# Designing a minibinder for S-adenosylmethionine decarboxylase

The target is S-adenosylmethionine decarboxylase proenzyme from Thermaceae.

Target sequence: MAVSGGRWVAEIYGCNLEVLENPRLVESALKDAVIKLGAPVSSVQSVVYKFYPQGLSAAVVSPVGAVMIHTWPEDDASAALDLYFYQPDAEPDSVLRGLARAFGAREESAFRLWRTAEGHDIRRRAMKPQ

Starting binder sequence: MRRLDLDSSEDRRKVVREFMRGFGTALEFGRLDEVAREIRRVRREIARRSNDPETRNFAEFLDRLADLFERSARLRR

Predicted starting complex, target first:
């Protein structure tokens, strides 16, 4: 089976609120993630939106991959992560673990999709940070 | 989908889940410019359902996100 890329969807819980609520730290963590996927630094762009009264949505996009986060500080300090990679040799497990560590998540639930020339190969795994 | 209040944690989760579900299909098979089109479609659907300021601001976020995918599509080519 030839893999051309994929997508990881994860929810993380019990995050460090000082990080989770800080738009600069969130943006920096997402940028690091796409750089780890192989993005040239000059190609990495981001957008952040803060909700009232709390929570944010942020995305970082590059030609080789993208990552998005949506946060709920009020709800068990949780967040939804959406990681896309467009290269067969990407290391998405390492990137996701790095993100969970950057946010200090105590618990993570992840769902993986791999793209192939013939279609999708779906693999489900619950993963804990570290 | 009914009118949503993005100040509500529950309503916000619903919007995010719908966005992630519809968005992911295009990304998995499509090009980054196709992803941008899907994001703008979701943006229009959200705007039809509510006129509150938070929904308008989130729609603007989606437009900017679509712009990022369009630029990345050009860089990838």
């Amino acid at each position: 089976m030839a893999v051309s890329g994929g997508r990881w969807v994860a929810e993380i819980y019990g995050c460090n609120l000082e990080v989770l609520e800080n738009p600069r730290l969130v943006e920096s963590a997402l940028k690091d993630a796409v750089i780890k996927l192989g993005a040239p630094v000059s190609s990495v762009q981001s957008v952040v939106y803060k909700f009232y009264p709390q929570g944010l949505s942020a995305a970082v996009v590059s030609p080789v991959g993208a990552v998005m986060i949506h946060t709920w500080p009020e709800d068990d300090a949780s967040a939804a992560l959406d990681l896309y990679f467009y290269q067969p040799d990407a290391e998405p497990d390492s990137v996701l673990r790095g993100l969970a560590r950057a946010f200090g998540a105590r618990e993570e639930s992840a769902f993986r999709l791999w793209r192939t020339a013939e279609g999708h190969d779906i693999r489900r795994r619950a993963m804990k940070p570290q | 989908m009914r009118r949503l209040d993005l100040d509500s944690s529950e309503d916000r989760r619903k919007v995010v889940r719908e966005f992630m579900r519809g968005f992911g299909t295009a990304l998995e098979f499509g090009r980054l410019d196709e992803v941008a089109r899907e994001i703008r479609r979701v943006r229009r659907e959200i705007a039809r359902r509510s006129n509150d300021p938070e929904t308008r601001n989130f729609a603007e976020f989606l437009d900017r996100l679509a712009d990022l995918f369009e630029r990345s599509a050009r860089l990838r080519r």

Every structure and effect described here comes from a computer prediction of the interface, and none is measured.

## Opposite ends of the interface

What happens when helix 1 of the binder takes E28R and F29N? Predicted binding is essentially unchanged, so the starting design remains the parent. Glu28 hydrogen-bonds to the target's Arg115 and His120, and Phe29 leans on His120. Arg28 only grazes that histidine, while Asn29 finds no lasting partner. These contacts appear dispensable in the starting design.

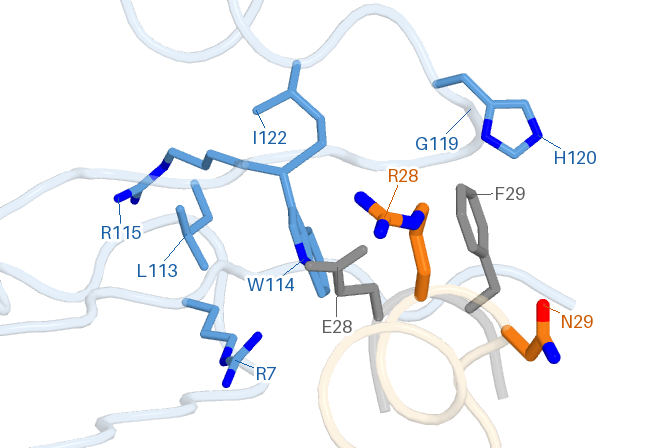
E28R and F29N near the target's Arg115 and His120, with old side chains in gray, new ones in orange and target residues in blue. Throughout, dashed lines are the polar contacts of just the one model drawn; the text counts only contacts that most of the models share.

How does E54Q, in helix 3, fare? The calculation favors it, and this candidate becomes the parent. Like the glutamate, Gln54 hydrogen-bonds to the target's Tyr49 and the backbone of Tyr52, but its close contact spreads from Tyr52 to Tyr49 and Phe51. A neutral amide plausibly settles among aromatic rings more easily than a carboxylate, which is costly to take out of water.

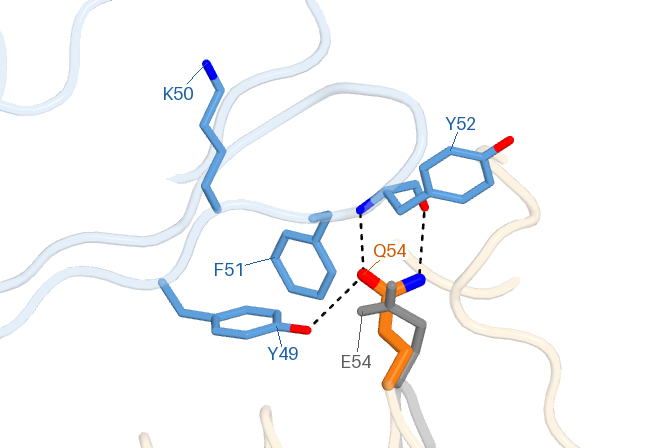
E54Q beside the target's Tyr49, Phe51 and Tyr52.

What comes of pairing L6Q, in the N-terminal loop, with F69Y, in helix 3? Predicted binding is weaker, and neither is kept. Leu6 rests against the target's Phe51, a contact the polar Gln6 gives up. Tyr69 still touches the target's Val61 but trades Ala66 for a hydrogen bond to Tyr86. Both substitutions make a hydrophobic contact residue more polar, and either could be responsible.

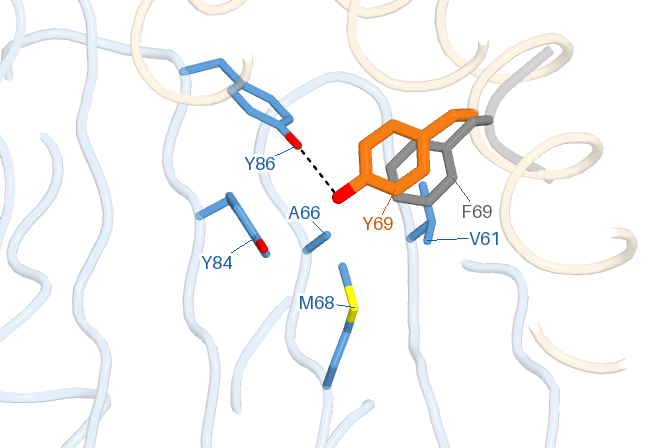
F69Y among the target's Val61, Ala66 and Tyr86.

## Around the target's Phe51 and Trp72

What is the effect of D7A in the loop together with R13V in helix 1? The pair is expected to hurt and is set aside. The binder's residue 7 only brushes the target's Tyr52 and Pro53, before and after. Val13 still meets the target's Trp72 but cannot reproduce the arginine's salt bridge to Asp75 or hydrogen bond to Ser78. That makes R13V the likelier cause, though it is not isolated.

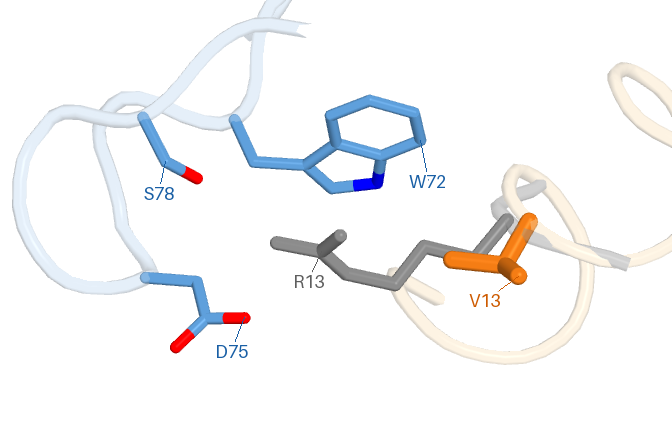
R13V with the target's Trp72, Asp75 and Ser78.

And D7S alone? The predicted effect is neutral, and the parent stays. Serine skims the target's Tyr52 and Pro53 just as aspartate does, suggesting that the charge at this peripheral position matters little.

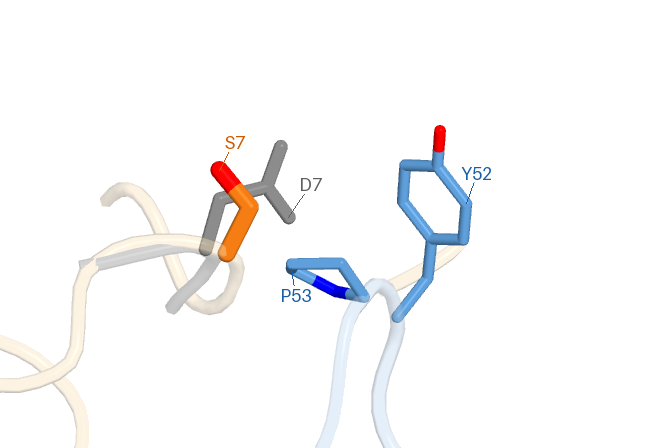
D7S near the target's Tyr52 and Pro53.

How do S9N and R12F, early in helix 1, perform together? They are strongly disfavored by the calculation and are dropped. In the parent, Ser9 hydrogen-bonds to the target's Glu74. Arg12 forms a salt bridge with the same glutamate, lies against Phe51 and Trp72, and hydrogen-bonds to the backbone of Thr71. The candidate cannot be placed reliably on the target, so its contacts are unknown. Phenylalanine could supply neither of the arginine's polar interactions, but S9N may share the blame.

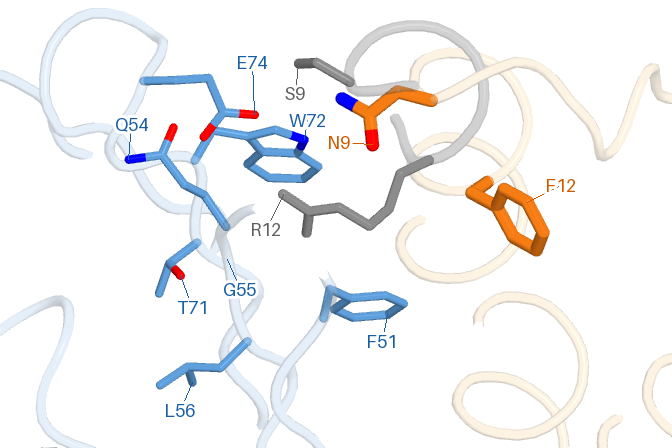
S9N and R12F, overlaid on the parent's pose, near the target's Phe51, Thr71, Trp72 and Glu74.

What does Q54F do in helix 3? Its predicted effect is negative, so glutamine stays. Phe54 touches only the target's Phe51, losing the hydrogen bonds to Tyr49 and the Tyr52 backbone, and the binder's Ser9 and Arg12 also lose hydrogen bonds. Taken with the glutamate result, this suggests that the aromatic patch prefers a partner that is uncharged yet able to hydrogen-bond.

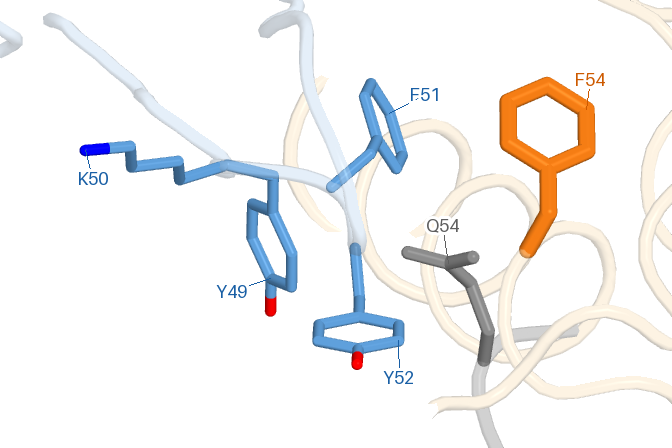
Q54F beside the target's Tyr49, Phe51 and Tyr52.

What about N57S, a turn further along helix 3? Predicted binding holds steady, and the substitution is not adopted. Ser57 preserves the asparagine's contact with the target's Tyr49 and adds a hydrogen bond to it, while the binder's Arg64 loses one to the backbone of the target's Val48. Either small polar side chain seems adequate here.

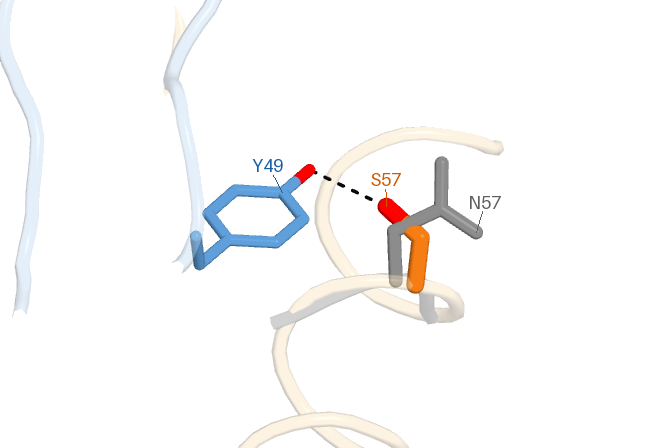
N57S next to the target's Tyr49.

How does the calculation treat R13K in helix 1? It shows no real preference, and Arg13 is retained. Lysine keeps both the contact with the target's Trp72 and the salt bridge to Asp75, giving up the hydrogen bond to Ser78. A long, positively charged side chain therefore appears sufficient.

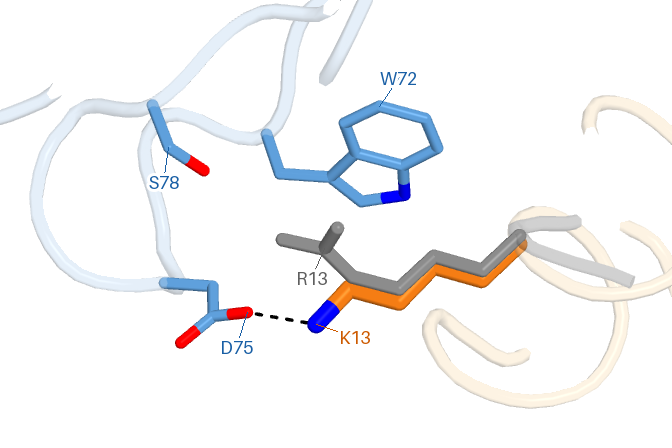
R13K with the target's Trp72, Asp75 and Ser78.

What follows from R13Y combined with F58Y in helix 3? Predicted binding weakens, leaving the parent in place. Tyr58 touches the target's Tyr49 and Phe51, as Phe58 does. Tyr13 reaches the target's Trp72 but loses Asp75 and Ser78, and the binder's Arg12 and Val16 slip off Trp72. Both candidates lacking a positive charge at position 13 fare worse, which points to the salt bridge, although each carries a second substitution.

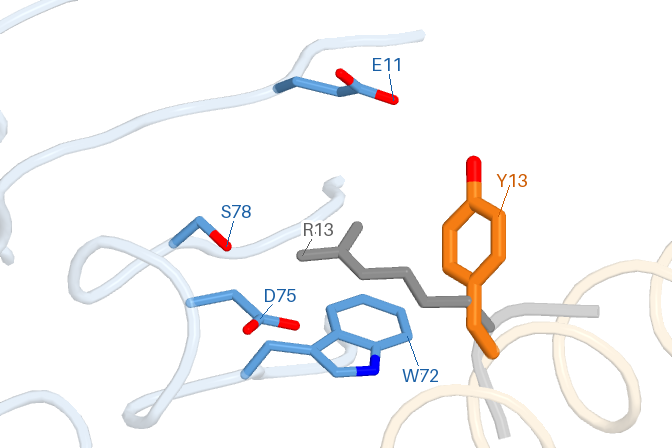
R13Y near the target's Trp72, Asp75 and Ser78.

Does S8R, in the loop before helix 1, change anything? The calculation registers no appreciable difference, and the parent is unchanged. Neither serine nor arginine makes a persistent contact with the target, so the added charge presumably has nothing to act on.

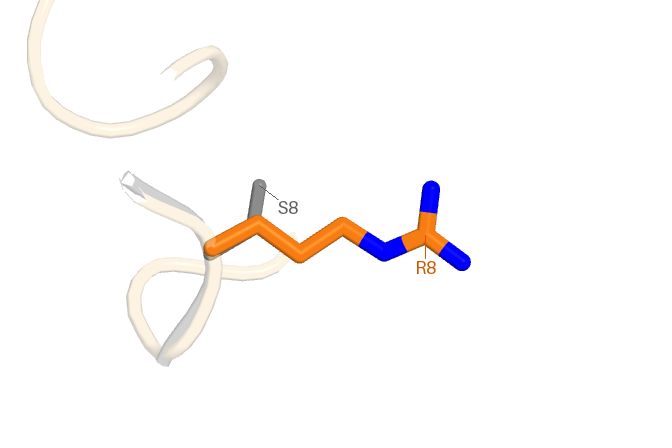
S8R, with no target residue close enough to be drawn.

## Helix 1 along the target's strands

What happens with M20E and F29A, both in helix 1? Predicted binding is stronger, and this candidate becomes the parent. Met20 touches the target's Asp82 and makes a backbone hydrogen bond to Arg7, whereas Glu20 loses that bond and places a negative charge near Asp82, which would normally repel. Ala29 keeps the phenylalanine's contact with the target's Arg115 but not with Gly119.

These local contacts do not explain the gain, and neither substitution can be credited separately. One possible contribution is that the binder's Glu28 now forms a salt bridge with the target's Arg7.

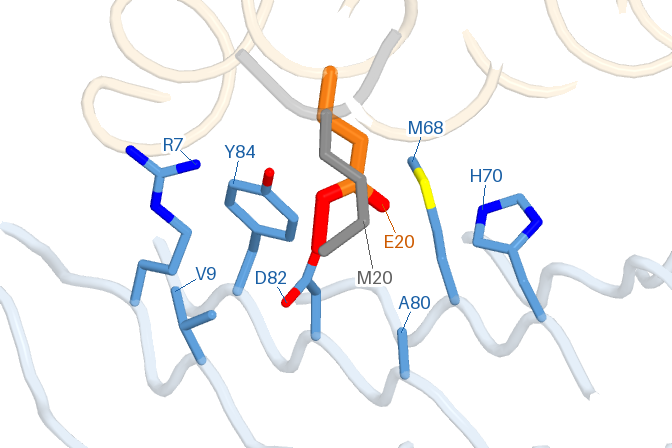
M20E among the target's Arg7, His70, Asp82 and Tyr84.

How do R12E and E20D, in the same helix, compare with this parent? Their predicted effect is strongly negative, and both are discarded. Glu12 still touches the target's Phe51 but loses Trp72 and the Thr71 backbone. The binder's Arg13 moves into much of Arg12's former role, abandoning the target's Asp75. Asp20 gains a hydrogen bond to the target's His70 and stays near Asp82. Reversing a charge near the target's acidic Glu74 is a plausible cause, though E20D may contribute.

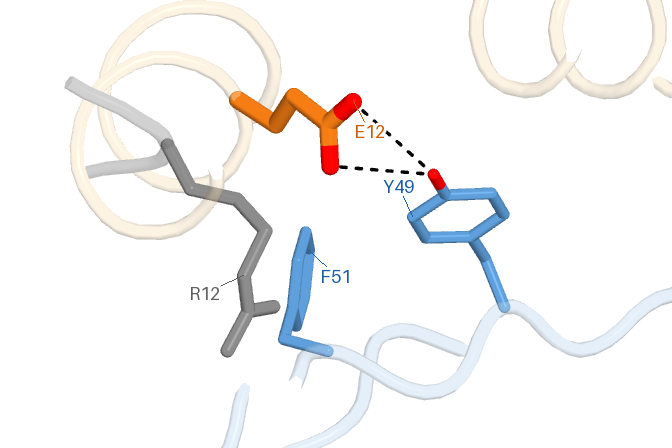
R12E near the target's Tyr49 and Phe51, with the parent overlaid on the new pose.

What does E28A do in helix 1? It is disfavored by the calculation, so Glu28 remains. In this parent, the glutamate pairs with the target's Arg7, hydrogen-bonds to His120 and lies against Tyr84 and Leu113. Alanine only grazes the target's Arg115 and Asp121. Replacing Glu28 with arginine, alongside F29N, was tolerated in the starting design, so its value seems to depend on context, perhaps on having Arg7 within reach.

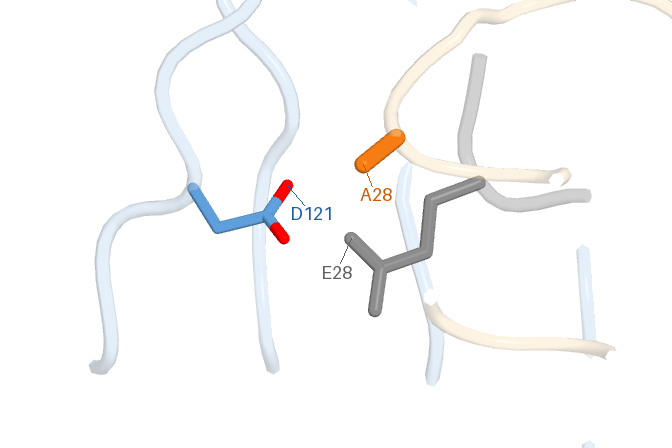
E28A near the target's Asp121, with the parent overlaid on the new pose.

What if E28A is accompanied by its neighbor L27F? This combination is expected to hurt and is not carried forward. Leu27 sits against the target's Tyr84 and Tyr86. Phe27 keeps Tyr84 but leaves Tyr86 for Gly6, Arg7 and Arg115, with a backbone hydrogen bond to the last. Ala28 again hardly reaches the target, and the ring's new contacts apparently fail to make up for the missing glutamate.

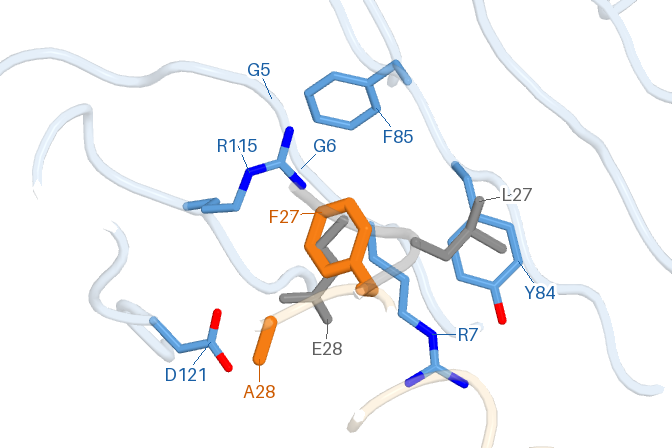
L27F and E28A near the target's Gly6, Arg7, Tyr84 and Arg115, with the parent overlaid on the new pose.

And L27F on its own? Predicted binding is weaker, so leucine stays. Phe27 again leaves the target's Tyr86 for Gly6 and Arg7, and the binder's Glu28 loses its salt bridge to Arg7 and its contact with Tyr84. The larger ring seems to compete for the surface that the glutamate uses.

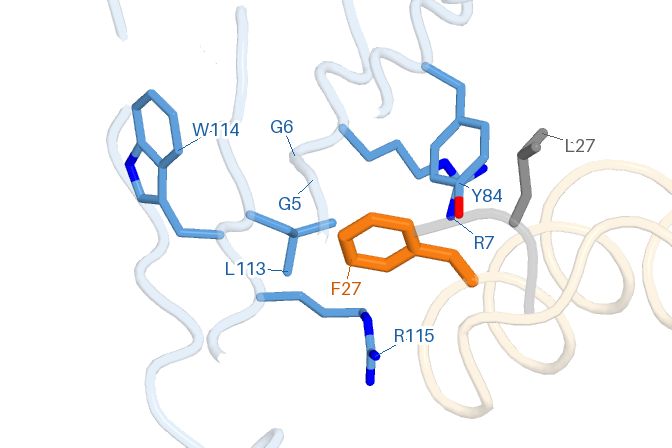
L27F by the target's Gly6, Arg7 and Tyr84, with the parent overlaid on the new pose.

## The interface's edges and helix 3

How does S9R, at the start of helix 1, fare? The calculation strongly disfavors it, and Ser9 is kept. Arg9 exchanges the serine's hydrogen bond to the target's Glu74 for a salt bridge with Asp75. Meanwhile, the binder's Leu6 and Gln54 both lose the target's Phe51, and Gln54 no longer rests against Tyr49. The long side chain may shift this end of the binder, costing more than the new ion pair returns.

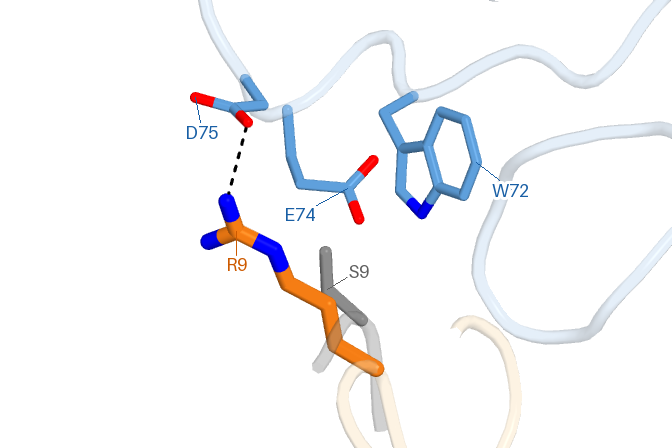
S9R with the target's Trp72, Glu74 and Asp75.

What results from L6T in the loop with E28I in helix 1? Predicted binding is much weaker, and the candidate is rejected. Thr6 loses the leucine's contact with the target's Phe51. Ile28 touches the target's Gly5, Gly6, Arg7 and Arg115, but cannot form the salt bridge to Arg7 or the hydrogen bond to His120. The binder's Gln54 also loses its hold on the target's Tyr49. Both ends of the interface are disturbed, so the cost cannot be assigned to one substitution.

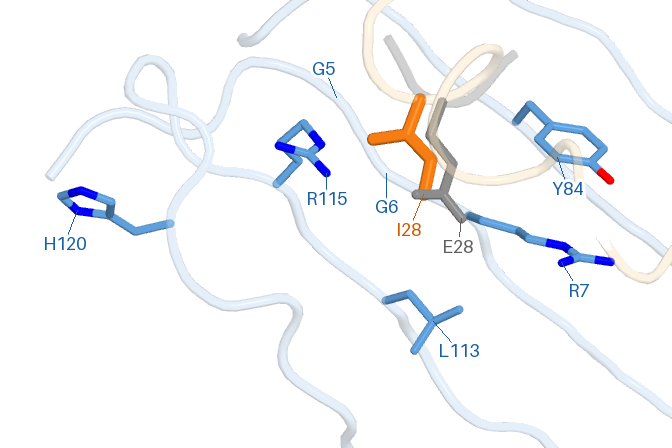
E28I among the target's Gly6, Arg7, Arg115 and His120.

What does F69Y, in helix 3, do by itself? The predicted effect is negative, and Phe69 stays. Phenylalanine nestles against the target's Val61, Ala66 and Met68, whereas tyrosine retains only Val61. The binder's Phe23 and Leu65 also lose hydrophobic contacts. The hydroxyl probably fits poorly in this nonpolar patch, consistent with the earlier candidate that paired it with L6Q.

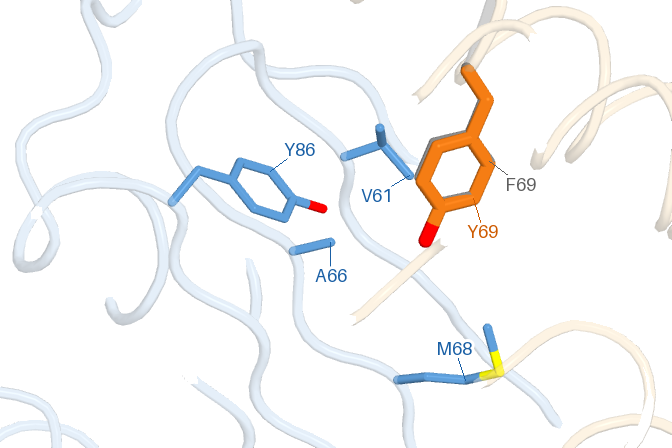
F69Y among the target's Val61, Ala66, Met68 and Tyr86.

## What this target wants from a binder

The best design carries E54Q, M20E and F29A. Its interface is modelled with confidence, and its predicted binding is much stronger than that of the starting design.

Final binder sequence: MRRLDLDSSEDRRKVVREFERGFGTALEAGRLDEVAREIRRVRREIARRSNDPQTRNFAEFLDRLADLFERSARLRR

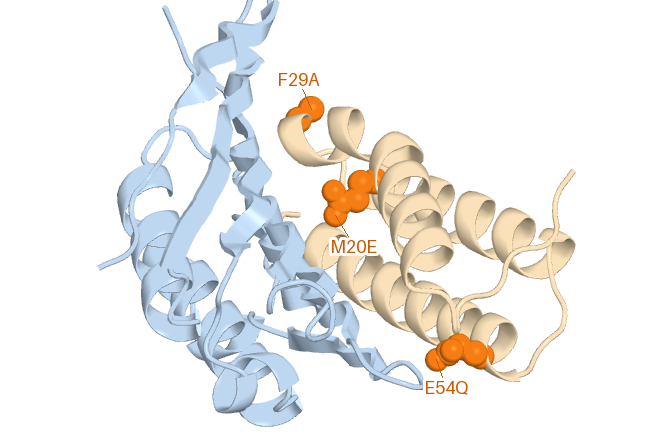
The final complex, with the target in pale blue, the binder in pale orange and side chains that differ from the start as orange spheres.

The predictions favor a hydrophobic center laid across the target's strands. The binder's Phe69 meets the target's Val61, Ala66 and Met68, and its Leu27 meets Tyr84 and Tyr86. An added hydroxyl at position 69 or an aromatic ring at 27 is disfavored. The binder's Val16, Phe19, Phe23, Phe61, Leu65 and Leu68 extend this surface but were never varied.

At the target's Tyr49, Phe51 and Tyr52, the predictions favor a neutral hydrogen-bonding side chain, Gln54, over glutamate or phenylalanine. By the target's Trp72, Glu74 and Asp75, they favor a small Ser9, Arg12, and arginine or lysine at position 13. Leu6 also seems worth keeping against the target's Phe51, although the evidence for Leu6, Arg12 and the charge at 13 comes from paired substitutions.

At the opposite end, the predictions favor Glu20 and Ala29 as a pair and, in their presence, Glu28 facing the target's Arg7. Binder positions 7, 8 and 57 tolerate the polar replacements tried singly. The main changes to avoid are those that remove a positive charge near the target's acidic loop, or add bulk at positions 9 or 27, where new contacts are predicted to come at the expense of existing ones.